The binder covers a patch of flavodoxin where a helix bearing Cys106 meets a loop bearing Tyr126, Phe127 and Leu129. The acidic residues Asp60, Glu92, Glu95 and Asp99 lie alongside. A 75-residue minibinder starts with its second and third helices against this surface.

Target sequence: MEKIGIFYGSTSGSTKSVAEKLQKIFGKKAEVHDIKHADNELIEKYTNLIFGTSAWGIGDMQDDWEMFVDNLSDINFTGKKLALFGMGDQEEYPESFVDGLGTLYCRLPDKTIVVGTSDTDGYKYYFSLADNNGKFVGLALDVHSQDNLTDERLKHWAKQLESEFV

Starting binder: RDVDGMTDAELVPYLRELIPEMRRAAAEPGLDPTLRDWLTRYAQFIADFLALPEPPAVLFRRLARKAQRLLRMAQ

Structure prediction before any mutation:
């Protein structure tokens, strides 16, 4: 499996913690970066990419990603794979669950390289922009109401990505 | 319109107005397929929400803001 670049945008620190857990699962294959300190050259180094974003209510994108996302159109994603994860709070914002994940997906210049879709089973929400035909476009995580499931969800997703990454 | 300045009573008819606006935007040729899907599903979600006997008023403003955001993305 080719190297993995994990890029996160985090306001409260929980998205950073998830990125670090993923790095521990993948070991030496994975490197973690804060998106506010990244540039296109850094992202282009990796054949496999993971982008992670925190939750902001009502479909807003996390601030660091909002400032960076337009730069993605200058990156050549040919031959790369990209997986997404997003944070949410299904009890507080059931009408906007992991909308930040959905908005990041929407802003991608190339959606054909996206892997790591996941089941909506085990979540209870009214609406999500990240729901595409009954599946999330990436991994949805809820450290506010389901943190006891975070480690299991990450391990399962990482195993899936070992088969879907280059 | 300024959703933050509206009362809950004003938000209900405004949400009703947003449904056909989202459906018209979703019908525009050349629209990003992701945005078309969102506008289509969200318009139906708002319609179903307003059909509830006592729709939770705490959500009125949130739904209106999100509808406005989706419409701006489709422009």
């Amino acid at each position: 499996m080719e190297k993995i670049g994990i890029f996160y945008g985090s306001t409260s620190g929980s998205t950073k913690s998830v990125a670090e857990k993923l790095q521990k699962i993948f070991g030496k294959k994975a490197e973690v970066h804060d998106i506010k300190h990244a540039d296109n050259e850094l992202i282009e180094k990796y054949t496999n990419l993971i982008f992670g974003t925190s939750a902001w209510g009502i479909g807003d994108m996390q601030d660091d990603w909002e400032m960076f996302v337009d730069n993605l159109s200058d990156i050549n994603f040919t031959g790369k794979k990209l997986a997404l994860f997003g944070m949410g709070d299904q009890e507080e914002y059931p009408e906007s669950f992991v909308d930040g994940l959905g908005t990041l997906y929407c802003r991608l210049p190339d959606k054909t390289i996206v892997v790591g879709t996941s089941d909506t089973d085990g979540y209870k929400y009214y609406f999500s922009l990240a729901d595409n035909n009954g599946k999330f476009v990436g991994l949805a995580l809820d450290v506010h109401s389901q943190d006891n499931l975070t480690d299991e969800r990450l391990k399962h997703w990482a195993k899936q990505l070992e088969s879907e990454f280059v | 319109r300024d959703v933050d300045g509206m009362t809950d009573a004003e938000l209900v008819p405004y949400l009703r107005e947003l449904i056909p606006e989202m459906r018209r935007a979703a019908a525009e040729p050349g629209l990003d397929p992701t945005l078309r899907d969102w506008l289509t599903r969200y318009a139906q979600f708002i319609a179903d929400f307003l059909a509830l006997p006592e729709p939770p008023a705490v959500l009125f403003r949130r739904l209106a803001r999100k509808a406005q955001r989706l419409l701006r993305m489709a422009q």

All structures and binding outcomes here are predictions, with no experimental measurement behind them. Each design is made from, and compared with, the best so far, called the reference. Mutated residues belong to the binder, and the partners they touch belong to the target.

## Design 1: Asp8Glu, Tyr42His, Leu59Ile

Asp8 in helix 1 has no steady partner, Tyr42 in helix 2 rests on Phe127, and Leu59 in helix 3 meets Glu95 and Tyr126. The design scores above the start and becomes the reference. Glu8 stays clear, His42 only grazes Phe127, and Ile59 keeps leucine's partners. Binder Lys66 gains a hydrogen bond to target Ser96, but no single mutation can be credited.

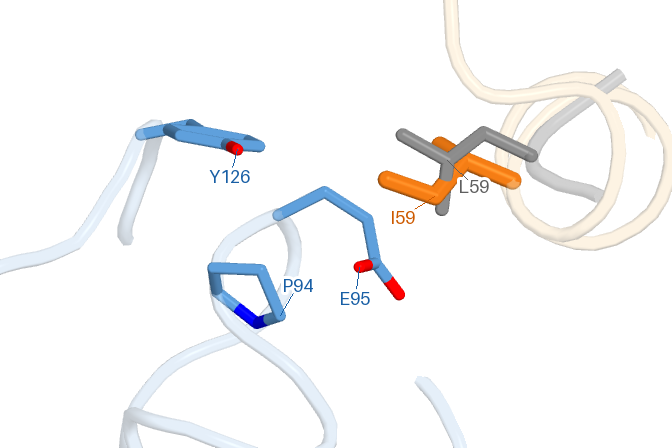
Leu59Ile near Pro94, Glu95 and Tyr126, with the old side chain gray, the new one orange and target residues blue. Only one of the repeated predictions is pictured each time, with dashes for its possible hydrogen bonds; the text counts only contacts that most of the models share.

## Design 2: Phe45Thr, Leu63Phe, Arg69Met

Phe45 in helix 2 spans Glu95, Tyr126 and Phe127. In helix 3, Leu63 touches Glu95, while Arg69 pairs with Asp60 and hydrogen-bonds to the Ile58 backbone. The calculation strongly disfavors this combination. Phe63 still meets Glu95, but Thr45 hardly reaches Phe127 and Met69 lies against Gly59. Losing aromatic packing and a salt bridge together may explain the drop.

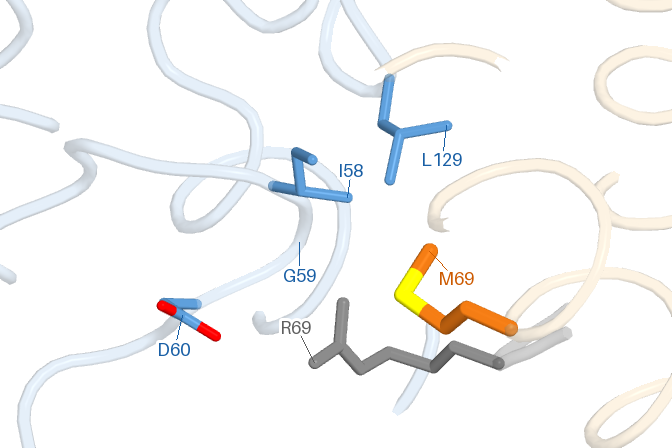
Arg69Met beside target Ile58, Gly59, Asp60 and Leu129.

## Design 3: Trp38Gln, Ile59Pro, Lys66Ala

Trp38 in helix 2 covers Gly102, Cys106 and Leu129, and Ile59 touches Glu95 and Tyr126. Lys66 in helix 3 pairs with Asp99 and hydrogen-bonds to Glu95 and Ser96. Together the mutations are predicted to be neutral, so the reference stays. Pro59 and Ala66 lose contact, whereas Gln38 bonds to the Gly102 and Leu129 backbones and binder Asp32 pairs with target Lys111. Gains and losses may cancel.

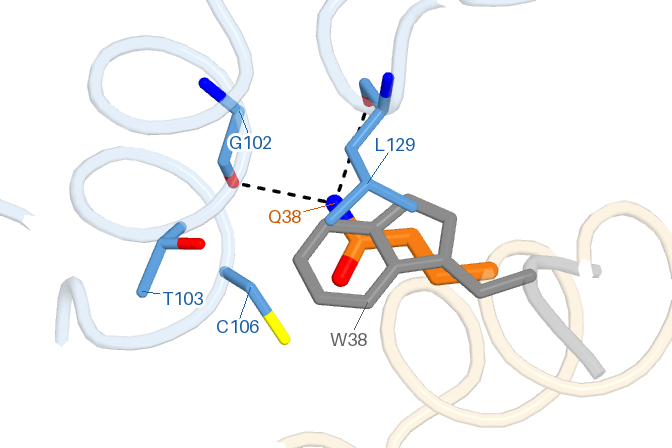
Trp38Gln among target Gly102, Thr103, Cys106 and Leu129.

## Design 4: Asp32Ser, Phe45Leu, Lys66Tyr

Asp32, in a loop, brushes Lys111; Phe45 lies on Tyr126 and Phe127; Lys66 pairs with Asp99. By the model, this design is far less likely to bind. It cannot be placed reliably, so its contacts are unknown. Removing an aromatic ring and a complementary charge could both contribute.

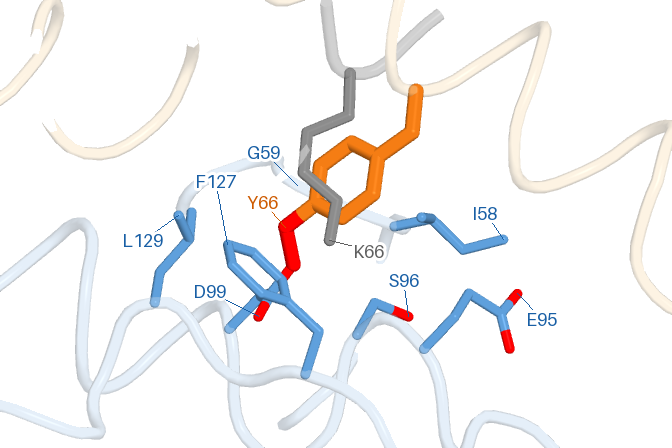
Lys66Tyr with target residues including Glu95, Ser96 and Asp99.

## Design 5: Phe45Tyr, Ile59Asn, Arg62Gln

Phe45 and Ile59 both touch Glu95 and Tyr126. Arg62 in helix 3 forms salt bridges with Glu92 and Glu95 and leans on Ile58 and Tyr93. The design scores far below the reference, and its position on the target is uncertain. Glutamine cannot offset the acidic loop's charge, a plausible cause, though the other mutations may share the blame.

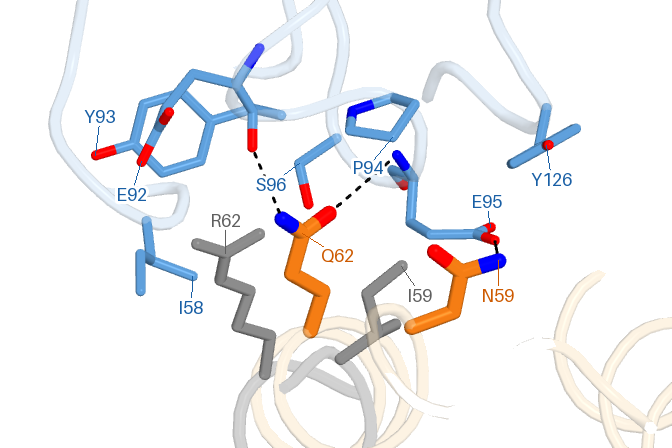
Arg62Gln and Ile59Asn near target Glu92, Tyr93, Glu95 and Tyr126.

## Design 6: Arg41His, Arg62Phe, Arg69His

Arg41 in helix 2 lies along Phe127 and bonds to the Asp131 backbone. Arg62 pairs with Glu92 and Glu95, and Arg69 with Asp60. Replacing them is predicted to be highly deleterious, and no dependable complex emerges. Histidine is mostly uncharged at neutral pH, so the binder probably loses much of its attraction to this acidic surface.

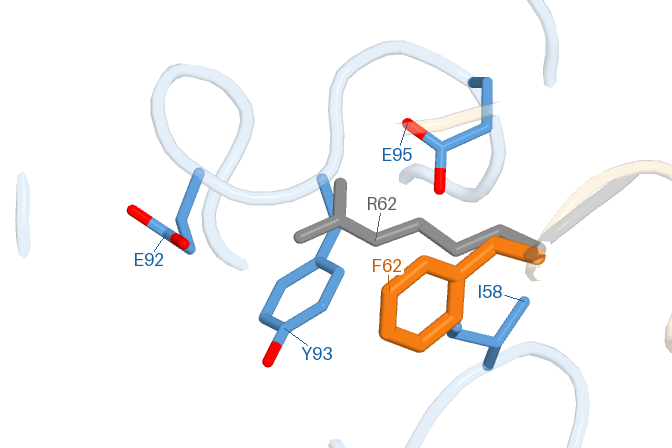
Arg62Phe, laid onto the reference pose, beside target Ile58, Glu92, Tyr93 and Glu95.

## Design 7: Arg69Gln

Here only Arg69 changes, the partner of Asp60 and the Ile58 backbone. The calculation disfavors the mutation. Gln69 merely skims Ile58, Gly59 and Asp60, and binder Lys66 loses its bond to target Ser96. A shorter, neutral side chain apparently cannot replace the salt bridge in this reference.

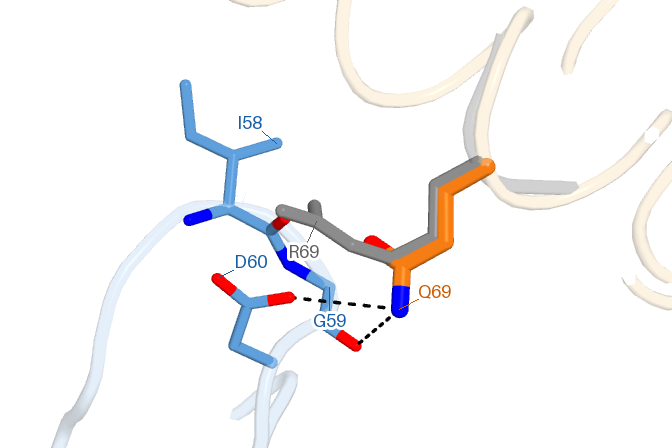
Arg69Gln next to target Ile58, Gly59 and Asp60.

## Design 8: Met22Gln

Met22 sits in helix 1 without lasting target contact. The mutant is more likely to bind, by the model, and becomes the reference. Gln22 also stays off the target, yet binder Trp38, His42 and Leu70 now settle against Thr103, Phe127 and Leu129, respectively. The effect seems indirect, perhaps a shift in how the helices sit together.

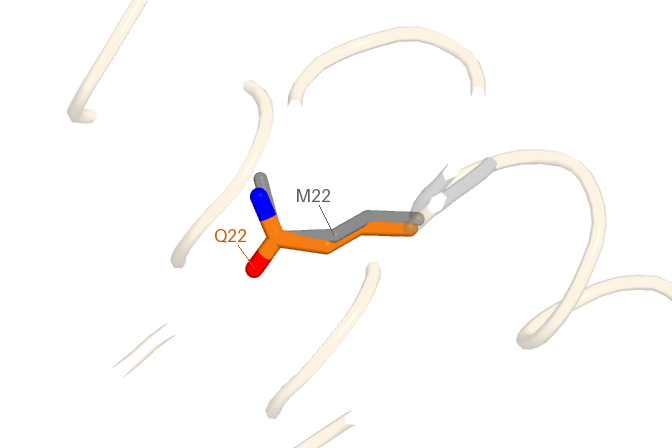
Met22Gln, with no target residue close enough to be drawn.

## Design 9: Met73Gln

Met73, near the end of helix 3, lightly touches Cys106 and Arg107. Its replacement scores far below the reference. Gln73 finds no steady partner, binder Trp38 leaves Thr103, and binder Lys66 leaves Ser96. So faint a contact hardly explains the loss; methionine may also support the binder's own packing.

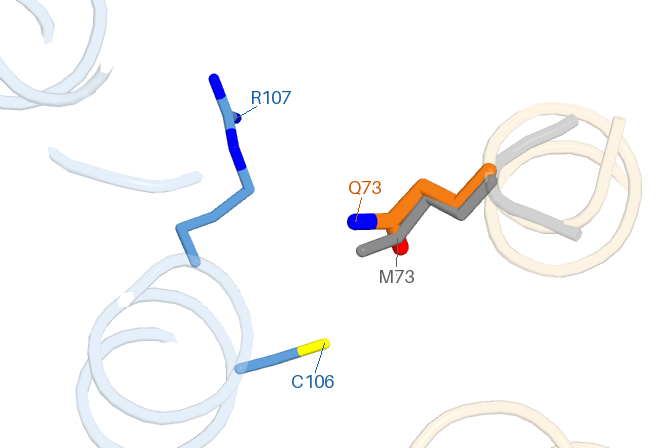
Met73Gln near target Cys106 and Arg107.

## Design 10: Trp38Leu

Trp38 covers Gly102, Thr103, Cys106 and Leu129 and bonds to the Leu129 backbone. Leucine is predicted to be neutral and is not kept. It retains Cys106 and Leu129, while binder Asp32 and Thr34 reach target Lys111, possibly compensating for the lost contacts. The large ring appears dispensable.

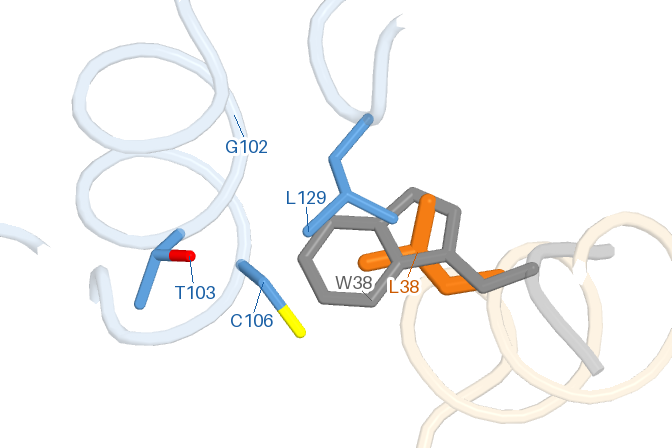
Trp38Leu among target Gly102, Thr103, Cys106 and Leu129.

## Design 11: Leu70Glu

Leu70 in helix 3 rests against Leu129. The calculation heavily disfavors glutamate here. Glu70 makes no lasting contact, and binder Leu35, Arg62 and Lys66 let go of Cys106, the Glu92 salt bridge and Ser96, respectively. A carboxylate is probably costly beside a hydrophobic partner on an already acidic target.

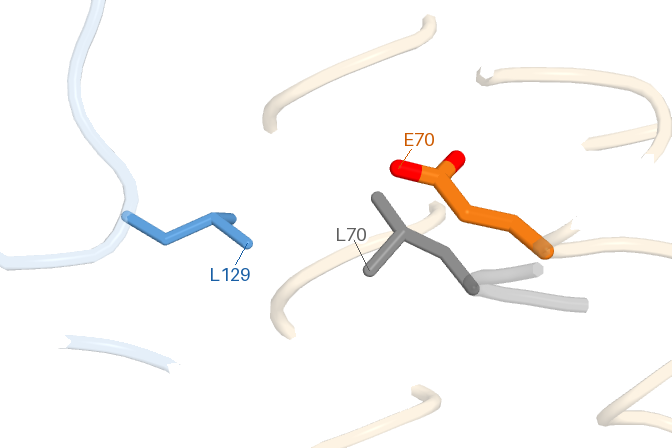
Leu70Glu opposite target Leu129.

## Design 12: Trp38Asp, His42Gln, Phe49Tyr

In helix 2, Trp38 covers the Cys106 and Leu129 patch, His42 meets Phe127, and Phe49 has no steady partner. The design is much less likely to bind, by the model, which finds no trustworthy placement. A negative charge near Leu129 may be unwelcome, but the three effects cannot be separated.

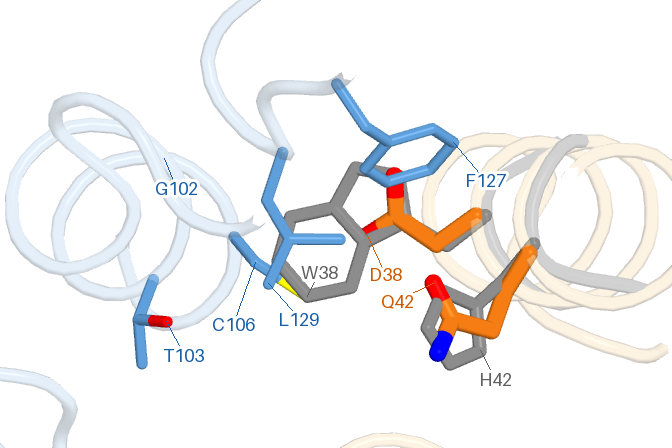
Trp38Asp and His42Gln, laid onto the reference pose, near target Cys106, Phe127 and Leu129.

## Design 13: Thr34Met, Arg41Asp, Phe45Thr

Along helix 2, Thr34 touches Cys106, Arg41 engages Phe127 and Asp131, and Phe45 spans Glu95, Tyr126 and Phe127. These mutations are predicted to be strongly deleterious. Met34 adds Tyr105, but Asp41 loses the Asp131 bond and scarcely meets Phe127, while Thr45 gives up Glu95. Charge reversal and thinner packing likely outweigh the added contact.

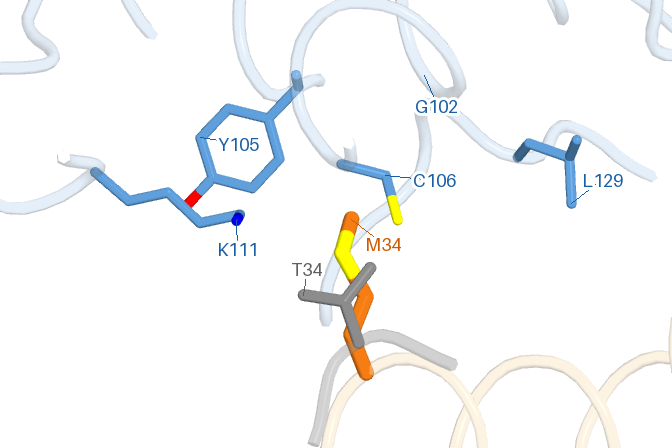
Thr34Met near target Tyr105, Cys106 and Lys111.

## Design 14: Tyr14Arg, Trp38Gln, Lys66His

Tyr14 in helix 1 has no regular partner, Trp38 covers Cys106 and Leu129, and Lys66 engages Glu95, Ser96 and Asp99. This design scores below the reference. Arg14 stays clear and Gln38 repeats its backbone bonds. His66 bonds to the Ile58 backbone but forms no salt bridge with Asp99. That loss may matter, although design 3 absorbed it, leaving the cause uncertain.

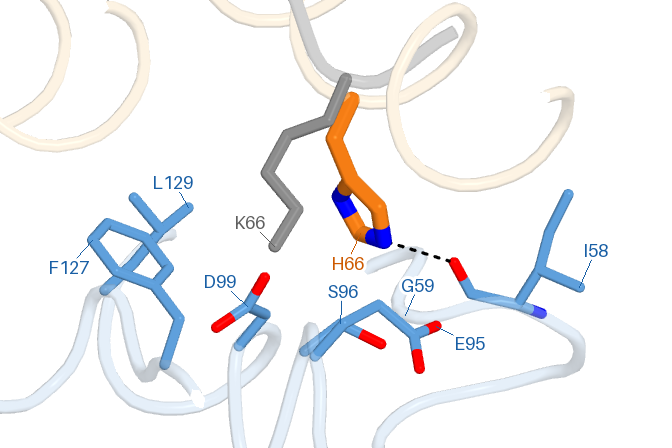
Lys66His with target residues including Ile58, Gly59, Ser96 and Asp99.

## Design 15: Trp38Asn

Trp38, lying over Gly102, Thr103, Cys106 and Leu129, gives way to a small amide. The calculation favors the mutation, and this design becomes the reference. Asn38 touches only Leu129, while binder Asp32 pairs with Lys111 and binder Thr34 meets Tyr105 and Lys111. Less bulk may let this end of helix 2 approach the target. Leucine produced the same shift without a gain, however, so the contacts do not explain asparagine's advantage.

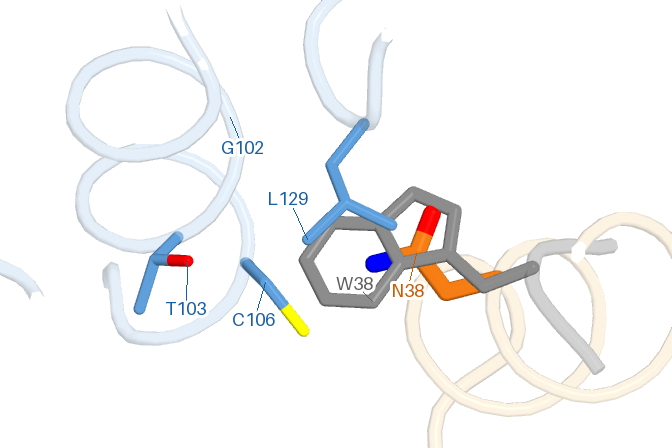
Trp38Asn among target Gly102, Thr103, Cys106 and Leu129.

## Design 16: Arg69Lys

In the current reference, Arg69 no longer has a steady partner, and binder Arg65 pairs with target Asp60. Lysine is predicted to be neutral and is not carried forward. Lys69 forms salt bridges with target Asp60 and Glu66. Exposed ion pairs may add little when the charge is unchanged and Asp60 already had a partner.

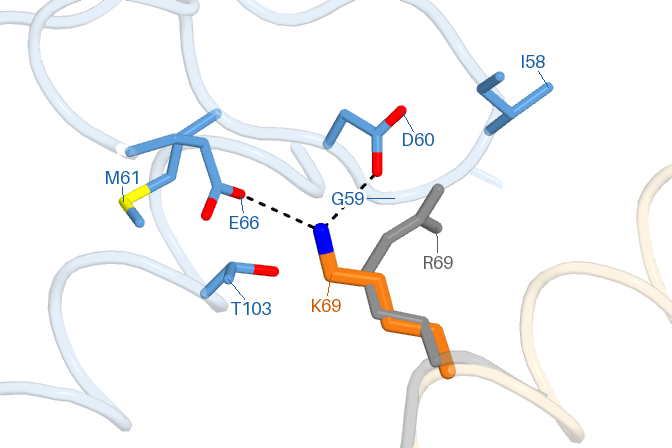
Arg69Lys near target Asp60, Met61 and Glu66.

## Design 17: Arg62Phe

Arg62 pairs with Glu95, bonds to the Glu92 backbone and leans on Tyr93. With phenylalanine, the design scores far below the reference and has no reliable placement. This single mutation suggests that bulk cannot replace arginine's charge and hydrogen bonding, consistent with designs 5 and 6.

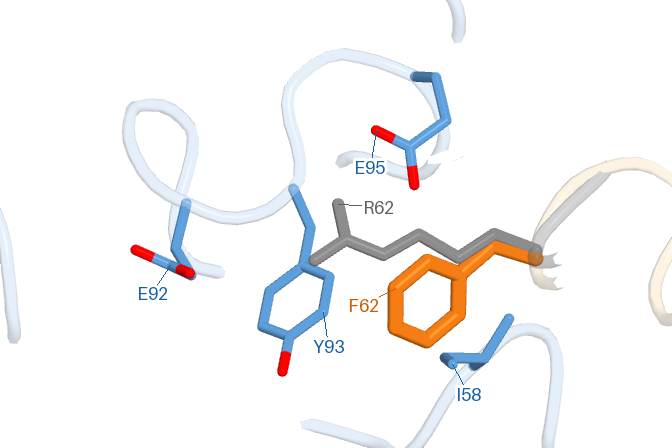
Arg62Phe, laid onto the reference pose, beside target Ile58, Glu92, Tyr93 and Glu95.

## The resulting binder

Design 15 is the best overall, carrying Asp8Glu, Met22Gln, Trp38Asn, Tyr42His and Leu59Ile. It scores far above the start, and its interface is modelled with confidence.

Final binder: RDVDGMTEAELVPYLRELIPEQRRAAAEPGLDPTLRDNLTRHAQFIADFLALPEPPAVIFRRLARKAQRLLRMAQ

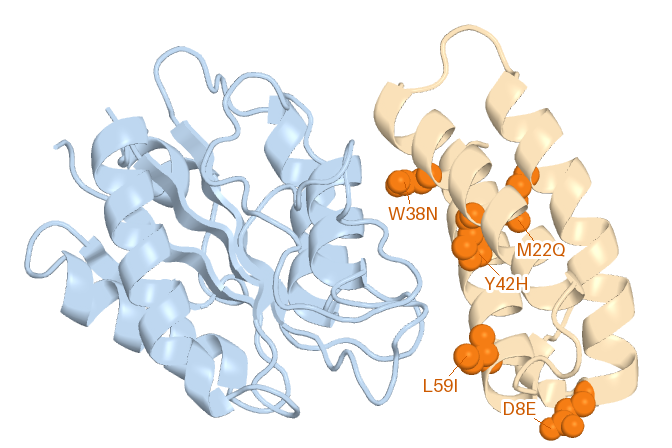
The final complex, with the target pale blue, the binder pale orange and side chains that differ from the start as orange spheres.

## What the target wants

The predictions favor positive charge from helix 3 toward the target's acidic residues, above all Arg62 at Glu92 and Glu95. Either arginine or lysine suits binder position 69, while the case for Lys66 at Asp99 is less firm. They also favor hydrophobic Leu70 against Leu129 and Met73 near Cys106. Binder Arg41 and Phe45 appear worth keeping over Phe127, although neither was changed alone.

At binder position 38, small, neutral asparagine is preferred, accompanied by contacts from Asp32 and Thr34 to target Lys111. Glutamine is favored at position 22, away from the interface. The predictions argue against removing the charge at 62, putting glutamate at 70 or glutamine at 73, and, less certainly, placing acids at 38 or 41.